Scientist: The target is a murein L,D-transpeptidase catalytic domain family protein, with this sequence: MSLRLLTPLLIGLALTVPAAGQSPALRDSGAAEPGSAGRWPAQAVPNAGQKAGQSPALLAEMLSRAAPAADRKVLQLATTALQCALRQPNSTVDPTRLAVIDYSRPSIEQRLWVFDVTQQKLLYQEWVAHGRNSGSNRTEHFSNRDGSFMSSLGGFTARETYMGGNGYSLRLDGLEPGFNDNARDRAIVMHGAPYVNPSVAQLQGRLGRSLGCPAVRLKVAKPLINSLRGGAFVFAYYPDKEWLEHSRLLAPDCGGRAG

The starting minibinder is: SEFEKVVEESKDFLDFLEELHEPANKEEAEEQKKEFKKLKKKVEKLIKKLEKKPEKYGNFIDVLKEALRFAEKTVDYHYRKAHGLPLKEINF

A model of the two together, with the target as the first chain:
Amino acid sequence: MSLRLLTPLLIGLALTVPAAGQSPALRDSGAAEPGSAGRWPAQAVPNAGQKAGQSPALLAEMLSRAAPAADRKVLQLATTALQCALRQPNSTVDPTRLAVIDYSRPSIEQRLWVFDVTQQKLLYQEWVAHGRNSGSNRTEHFSNRDGSFMSSLGGFTARETYMGGNGYSLRLDGLEPGFNDNARDRAIVMHGAPYVNPSVAQLQGRLGRSLGCPAVRLKVAKPLINSLRGGAFVFAYYPDKEWLEHSRLLAPDCGGRAG
Amino acid sequence: SEFEKVVEESKDFLDFLEELHEPANKEEAEEQKKEFKKLKKKVEKLIKKLEKKPEKYGNFIDVLKEALRFAEKTVDYHYRKAHGLPLKEINF
């Protein structure tokens, strides 16, 4: 690995972290978790932003106030996608928890936000790794293909946790055919990794990279994963033309057939 | 710079961490364990050197120690799983 000196900005480090390379976790065990926390009753219907955050635009505005470092346009897309995911038939998405990953940001920045949607509060703002074949400091290439070692885009539902070779891991189900729906078969999970370390990233000019999984700092992995397990909506953004134009989760009418 | 040299000395271990994944079979698990063993020795020597200047390197020493602990548990888990041995829960 060629090392470039990137010491001009020595700042901004909370330290500590730890590692694992990741591989695709074990196969999905058919995680139809009917008891997923946060599933709404049928009469409560997918308009789960029932109070001040009921429209996606209004919710995005409130979340933007709670997370000023997040791009407002990305939050609008995330809240639109959340609404659309909730309207899918037999949706198991928990309307109270949202994670947003903005892969358009360099990996040395904090680009993962976790929100309590009901209280409209920021719970976490963190670093998150992308797959090694998605880019270096910038994430520029995405894939749904097993073995690509790339991140994928779009909406996911966070599911059950397990203890695997990467430690405590959170399974993600992709909701978007063609863009991320192989996530289960690819064993794409959120997990802690020691190569997700801001101080090391400053020395390397990029955050450490995974084989496709969204990895976070070891110290925050357990509470962050626990805040998402059981149905949280996870939204991974990049301004990819094909995804922006064809994702049903991003359309104002949810693609006309999500309803 | 002195920092550049320290990062270069840890590069092989940092790369190992990024590439660390569940082995496909027993042979790969054994190779992973063997490689980790070599890297562990190198990193432990580096830590001893850095500990001579703890005010300068203390945070990085802590990062390396935590990463070694993580890698050792992960490699052991991979080895045990590939060999059908009892698994130990991984806690960090």

Colleague: Every structure and every effect on binding we discuss is computed rather than measured.

Scientist: What does V7->M do in the binder's first helix?

Colleague: It gives about as good a predicted binder as the starting design, which remains the parent. V7 rests against target L203, and the longer methionine also reaches Q204. The binder shifts, adding a hydrogen bond from its E18 to the backbone of target R209, but the extra contacts bring no clear benefit.

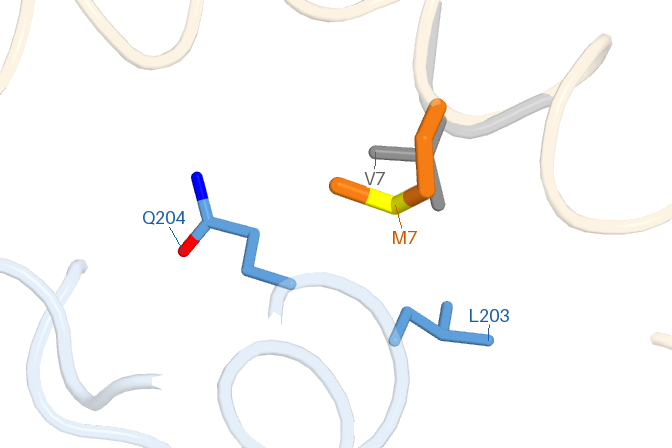
V7->M is shown beside target L203 and Q204, with the old side chain gray, the new one orange and target residues blue. Here and below, any dashes link polar atoms that lie close in one sampled model; the text follows the consensus of the predictions, so the two can differ.

Scientist: How about K11->Y + E66->W, in the first and third helices?

Colleague: That variant is a far poorer predicted binder, with no reliable placement on the target. In the parent, K11 has no lasting contact and E66 only grazes target K219. Two bulky rings may be hard to accommodate, but their effects can't be separated.

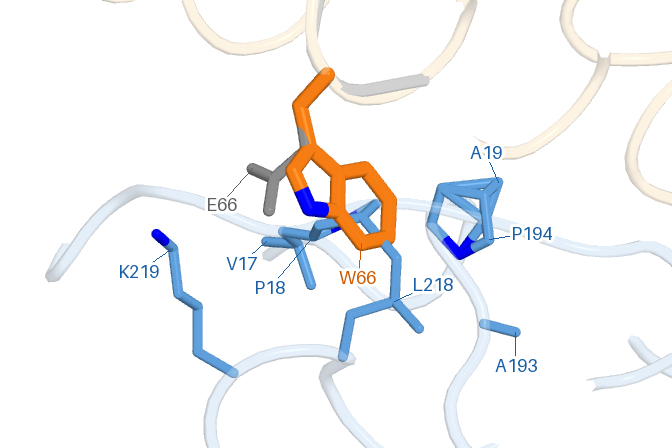
E66->W is shown with target residues including P194, L218 and K219.

Scientist: And K11->S + K73->A, in the same two helices?

Colleague: Again a far poorer predicted binder, whose position is uncertain. Neither lysine steadily touches the target in the parent, so the contacts don't explain the loss.

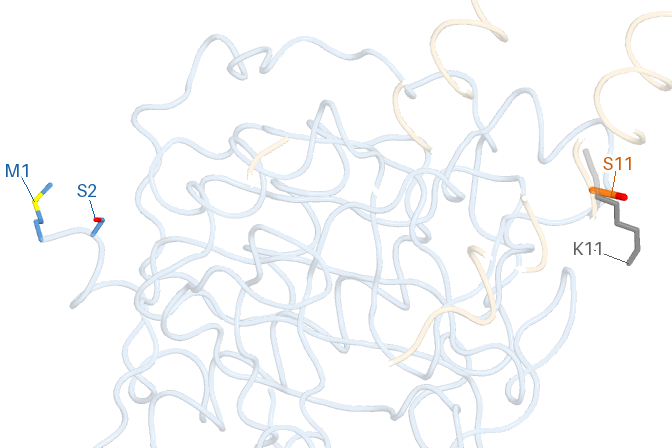
K11->S is shown with target M1 and S2.

Scientist: What happens with E66->H + F70->V, both in the third helix?

Colleague: The pair makes a much poorer predicted binder that can't be placed with confidence. While E66 is peripheral, the parent's F70 lies against target P194 and L218. Valine probably can't span those nonpolar side chains as the ring does, though the histidine may share the blame.

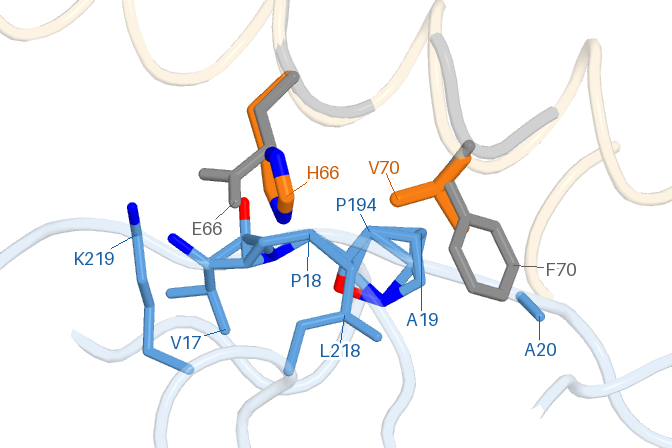
F70->V and E66->H appear with target residues including P194, L218 and K219.

Scientist: What about K11->L + Y77->Q?

Colleague: As a predicted binder it is level with the parent, so neither swap is kept. L11 just brushes target Q204. In the third helix, Y77 lies over target G164 and G165, whose lack of side chains lets a ring approach the backbone, and glutamine gives up that contact. The binder shifts and its H78 gains a hydrogen bond to the G165 backbone, which may help compensate.

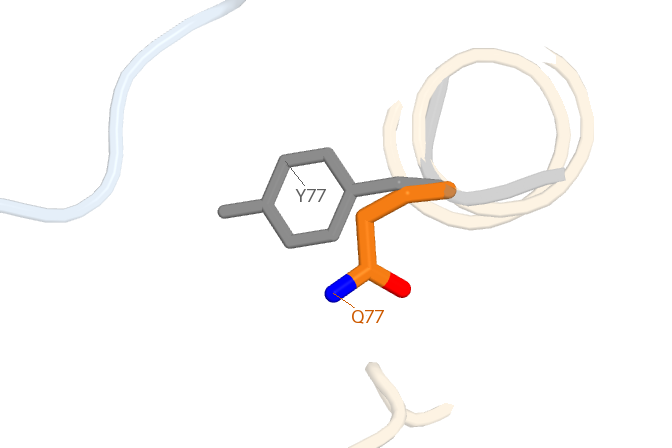
Y77->Q is shown with no target residue near enough to draw.

Scientist: How does V63->F fare in the third helix?

Colleague: It is a better predicted binder and becomes the parent. Valine touches target N197, whereas phenylalanine covers both N197 and V200, so the gain plausibly comes from burying more nonpolar surface. As the binder resettles, its F70 picks up target A193 and its F92 picks up N166, while its L17 eases away from P194.

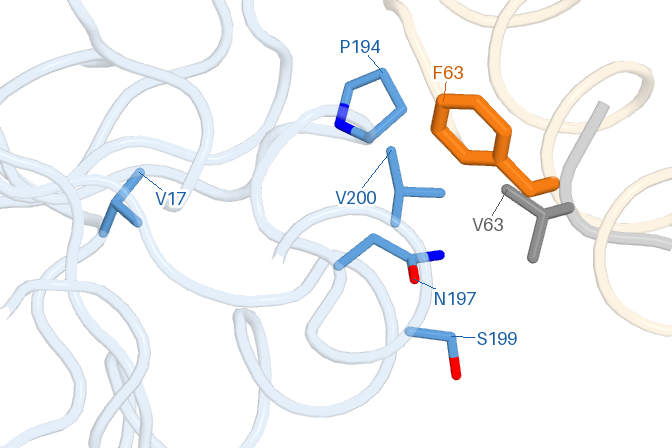
V63->F is shown with target residues including N197, S199 and V200.

Scientist: What does L17->Y do in the first helix?

Colleague: The result is a far poorer predicted binder, without a dependable pose. In the parent, L17 only skims target P194 and Y195. Light contact needn't mean spare room, and a rigid ring with a hydroxyl may not fit where leucine does.

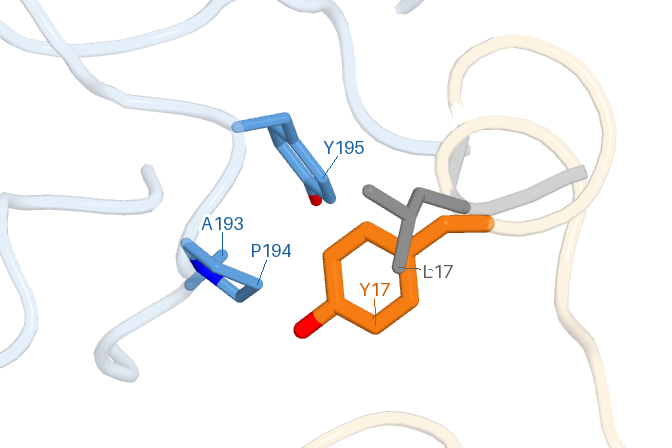
L17->Y appears beside target A193, P194 and Y195.

Scientist: And Y77->N by itself?

Colleague: It is neither a better nor a poorer predicted binder, and the parent stays. Asparagine loses the ring's contact with target G164 and G165, while binder H78 takes up a backbone hydrogen bond to G165 and binder T74 loses one. Together with the glutamine variant, this suggests the ring is dispensable.

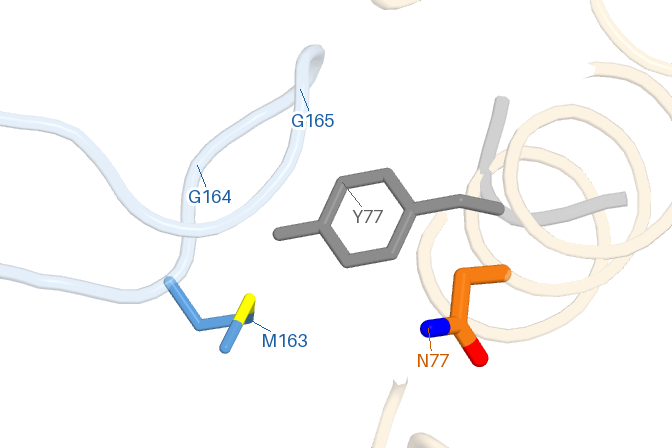
Y77->N is shown with target M163, G164 and G165.

Scientist: What about I90->F, in the loop at the binder's tail?

Colleague: That gives a comparable predicted binder, so isoleucine stays. I90 sits against target G165 and G167, and phenylalanine keeps only G167. Binder Y77 and H78 gain hydrogen bonds to the target backbone as other contacts fall away, apparently an even trade.

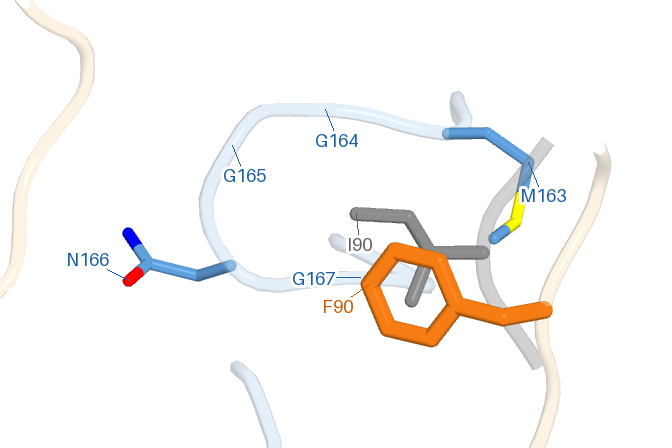
I90->F appears alongside the target stretch from M163 to G167.

Scientist: What comes of E18->L in the first helix?

Colleague: A far poorer predicted binder, with no convincing docked arrangement. The parent's E18 forms salt bridges with target R206 and R209 and nestles against Y195 and G208. Leucine can offer those arginines neither a negative charge nor a hydrogen bond, which likely explains the drop.

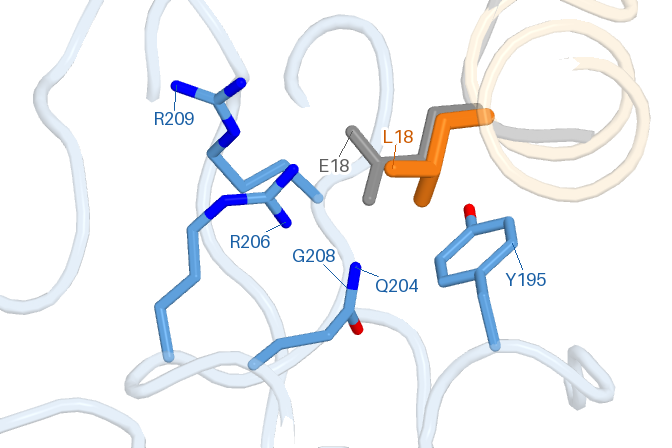
E18->L is shown with target residues including Y195, R206 and R209.

Scientist: And E18->Q + I90->F?

Colleague: This too is a much poorer predicted binder. Q18 still touches target Y195 and hydrogen bonds to the R209 backbone, but both salt bridges are gone. Binder F90 meets target M163 and G167. Since I90->F alone makes little difference to this parent, the evidence points to E18->Q. Glutamine has nearly the shape of glutamate, so the charge appears to be what matters.

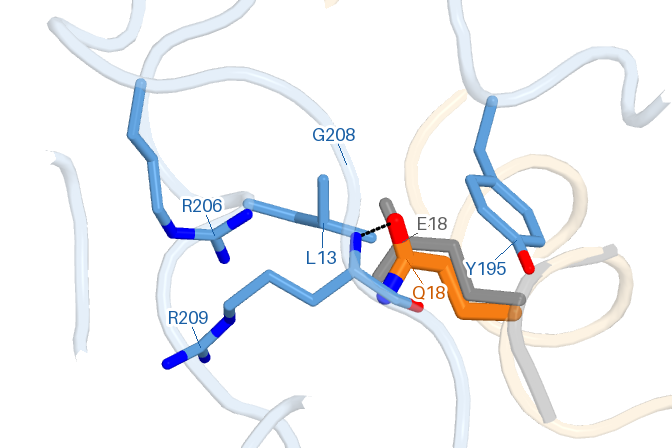
E18->Q is shown with target residues including Y195, R206, G208 and R209.

Scientist: How does T74->V turn out in the third helix?

Colleague: Predicted binding is essentially unchanged, and the swap isn't kept. Threonine hydrogen bonds to the backbone of target G165. Valine, similar in size but lacking the hydroxyl, keeps the contact without the bond, so that bond seems to contribute little.

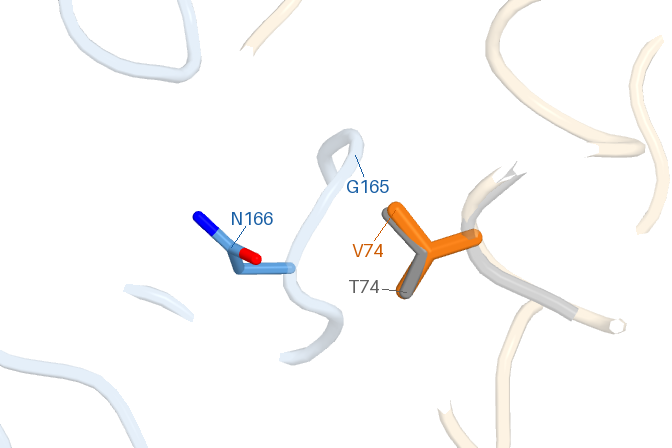
T74->V appears beside target G165 and N166.

Scientist: What about A67->I + F92->I, in the third helix and at the tail's tip?

Colleague: Together they make a far poorer predicted binder. Binder position 67 touches target P194 with either side chain. F92 lies against target N166, G167 and L218, while isoleucine scarcely reaches L218, and binder F70 loses L218 as well. Lost aromatic coverage, crowding at position 67, or both could be responsible.

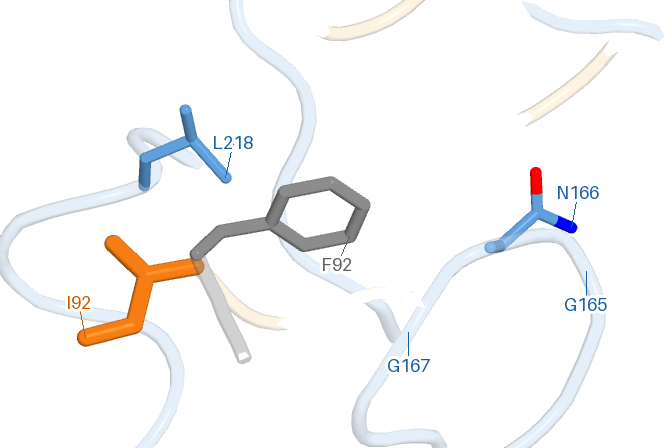
F92->I is shown with target G165, N166, G167 and L218.

Scientist: And L20->M + F60->I, in the loop after the first helix and in the third helix?

Colleague: This variant is a better predicted binder, and both swaps pass into the new parent. Binder position 20 trades a faint touch on target L211 for one on P194, and position 60 moves from target V200 to L203. The binder shifts so that its L14 meets target L203 and Q204 and its F3 meets Q202, although its A67 leaves P194. Closer nonpolar packing around L203 may be the benefit, but neither swap can be credited alone.

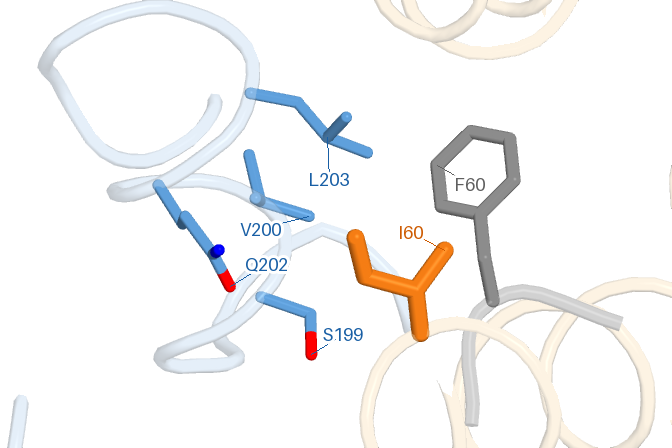
F60->I appears with target S199, V200, Q202 and L203.

Scientist: What does E66->Q + I90->V do?

Colleague: It yields a similar predicted binder, leaving the parent in place. E66 now rests against target L218 and K219, and glutamine keeps only L218. Valine preserves isoleucine's contacts with target G165 and G167. Neither the charge at 66 nor the extra carbon at 90 looks essential.

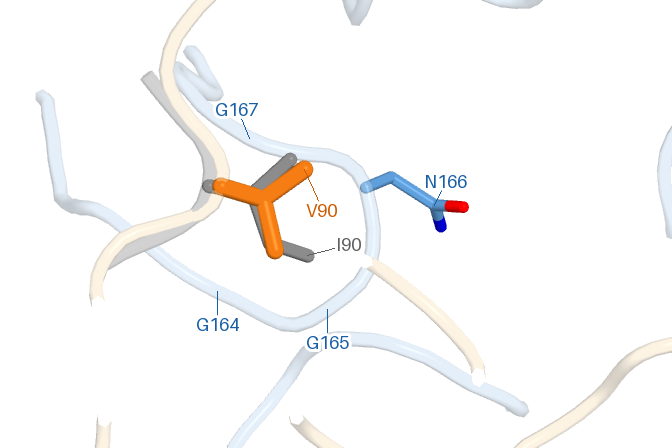
I90->V is shown along the target loop from G164 to G167.

Scientist: How about F63->H?

Colleague: Histidine makes it a poorer predicted binder, so phenylalanine stays. F63 covers target N197, S199 and V200. H63 adds a hydrogen bond to N197 and keeps V200, but loses S199. The pose also moves, taking binder L14 off target L203 and Q204, and binder F3 off Q202. The new bond apparently can't repay the packing lost with a smaller, more polar ring.

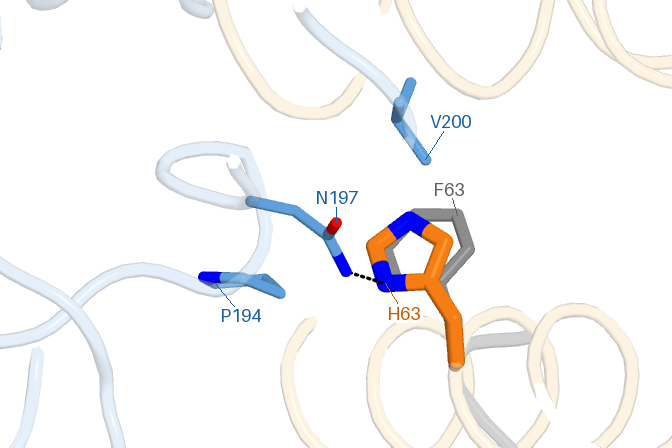
F63->H is shown beside target P194, N197 and V200.

Scientist: Which design comes out best overall?

Colleague: The one carrying L20->M + F60->I + V63->F, a far better predicted binder than the start, with a confidently modelled interface. Its sequence is: SEFEKVVEESKDFLDFLEEMHEPANKEEAEEQKKEFKKLKKKVEKLIKKLEKKPEKYGNIIDFLKEALRFAEKTVDYHYRKAHGLPLKEINF

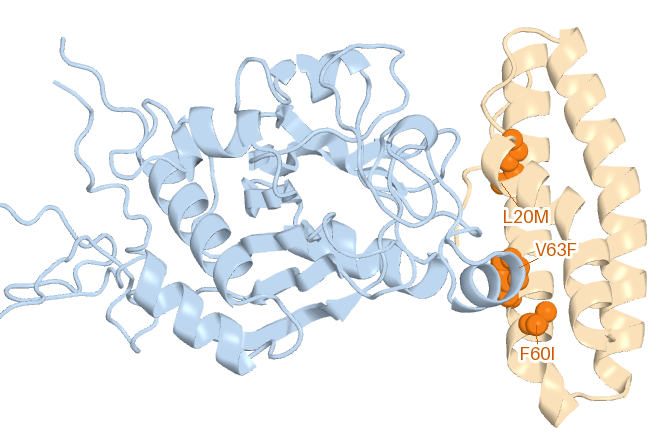
The whole final complex shows the target in pale blue and the binder in pale orange, with side chains that differ from the start as orange spheres.

Scientist: So what does this target want from a binder?

Colleague: The predictions favor a negative charge at binder position 18, facing target R206 and R209, and a large nonpolar ring at 63, over target N197, S199 and V200. The best design also surrounds target L203 with nonpolar F3, V7, L14 and I60. Binder F70 and F92, against target L218, look worth keeping, though that evidence comes from paired swaps. Binder positions 74, 77 and 90, along the target's glycine-rich loop, are more forgiving.

They argue against a neutral residue at binder position 18, tyrosine at 17 and histidine at 63. With less certainty about which swap matters, they also disfavor bulky rings at both 11 and 66, shortening K11 and K73 together, and enlarging A67 while shrinking F92.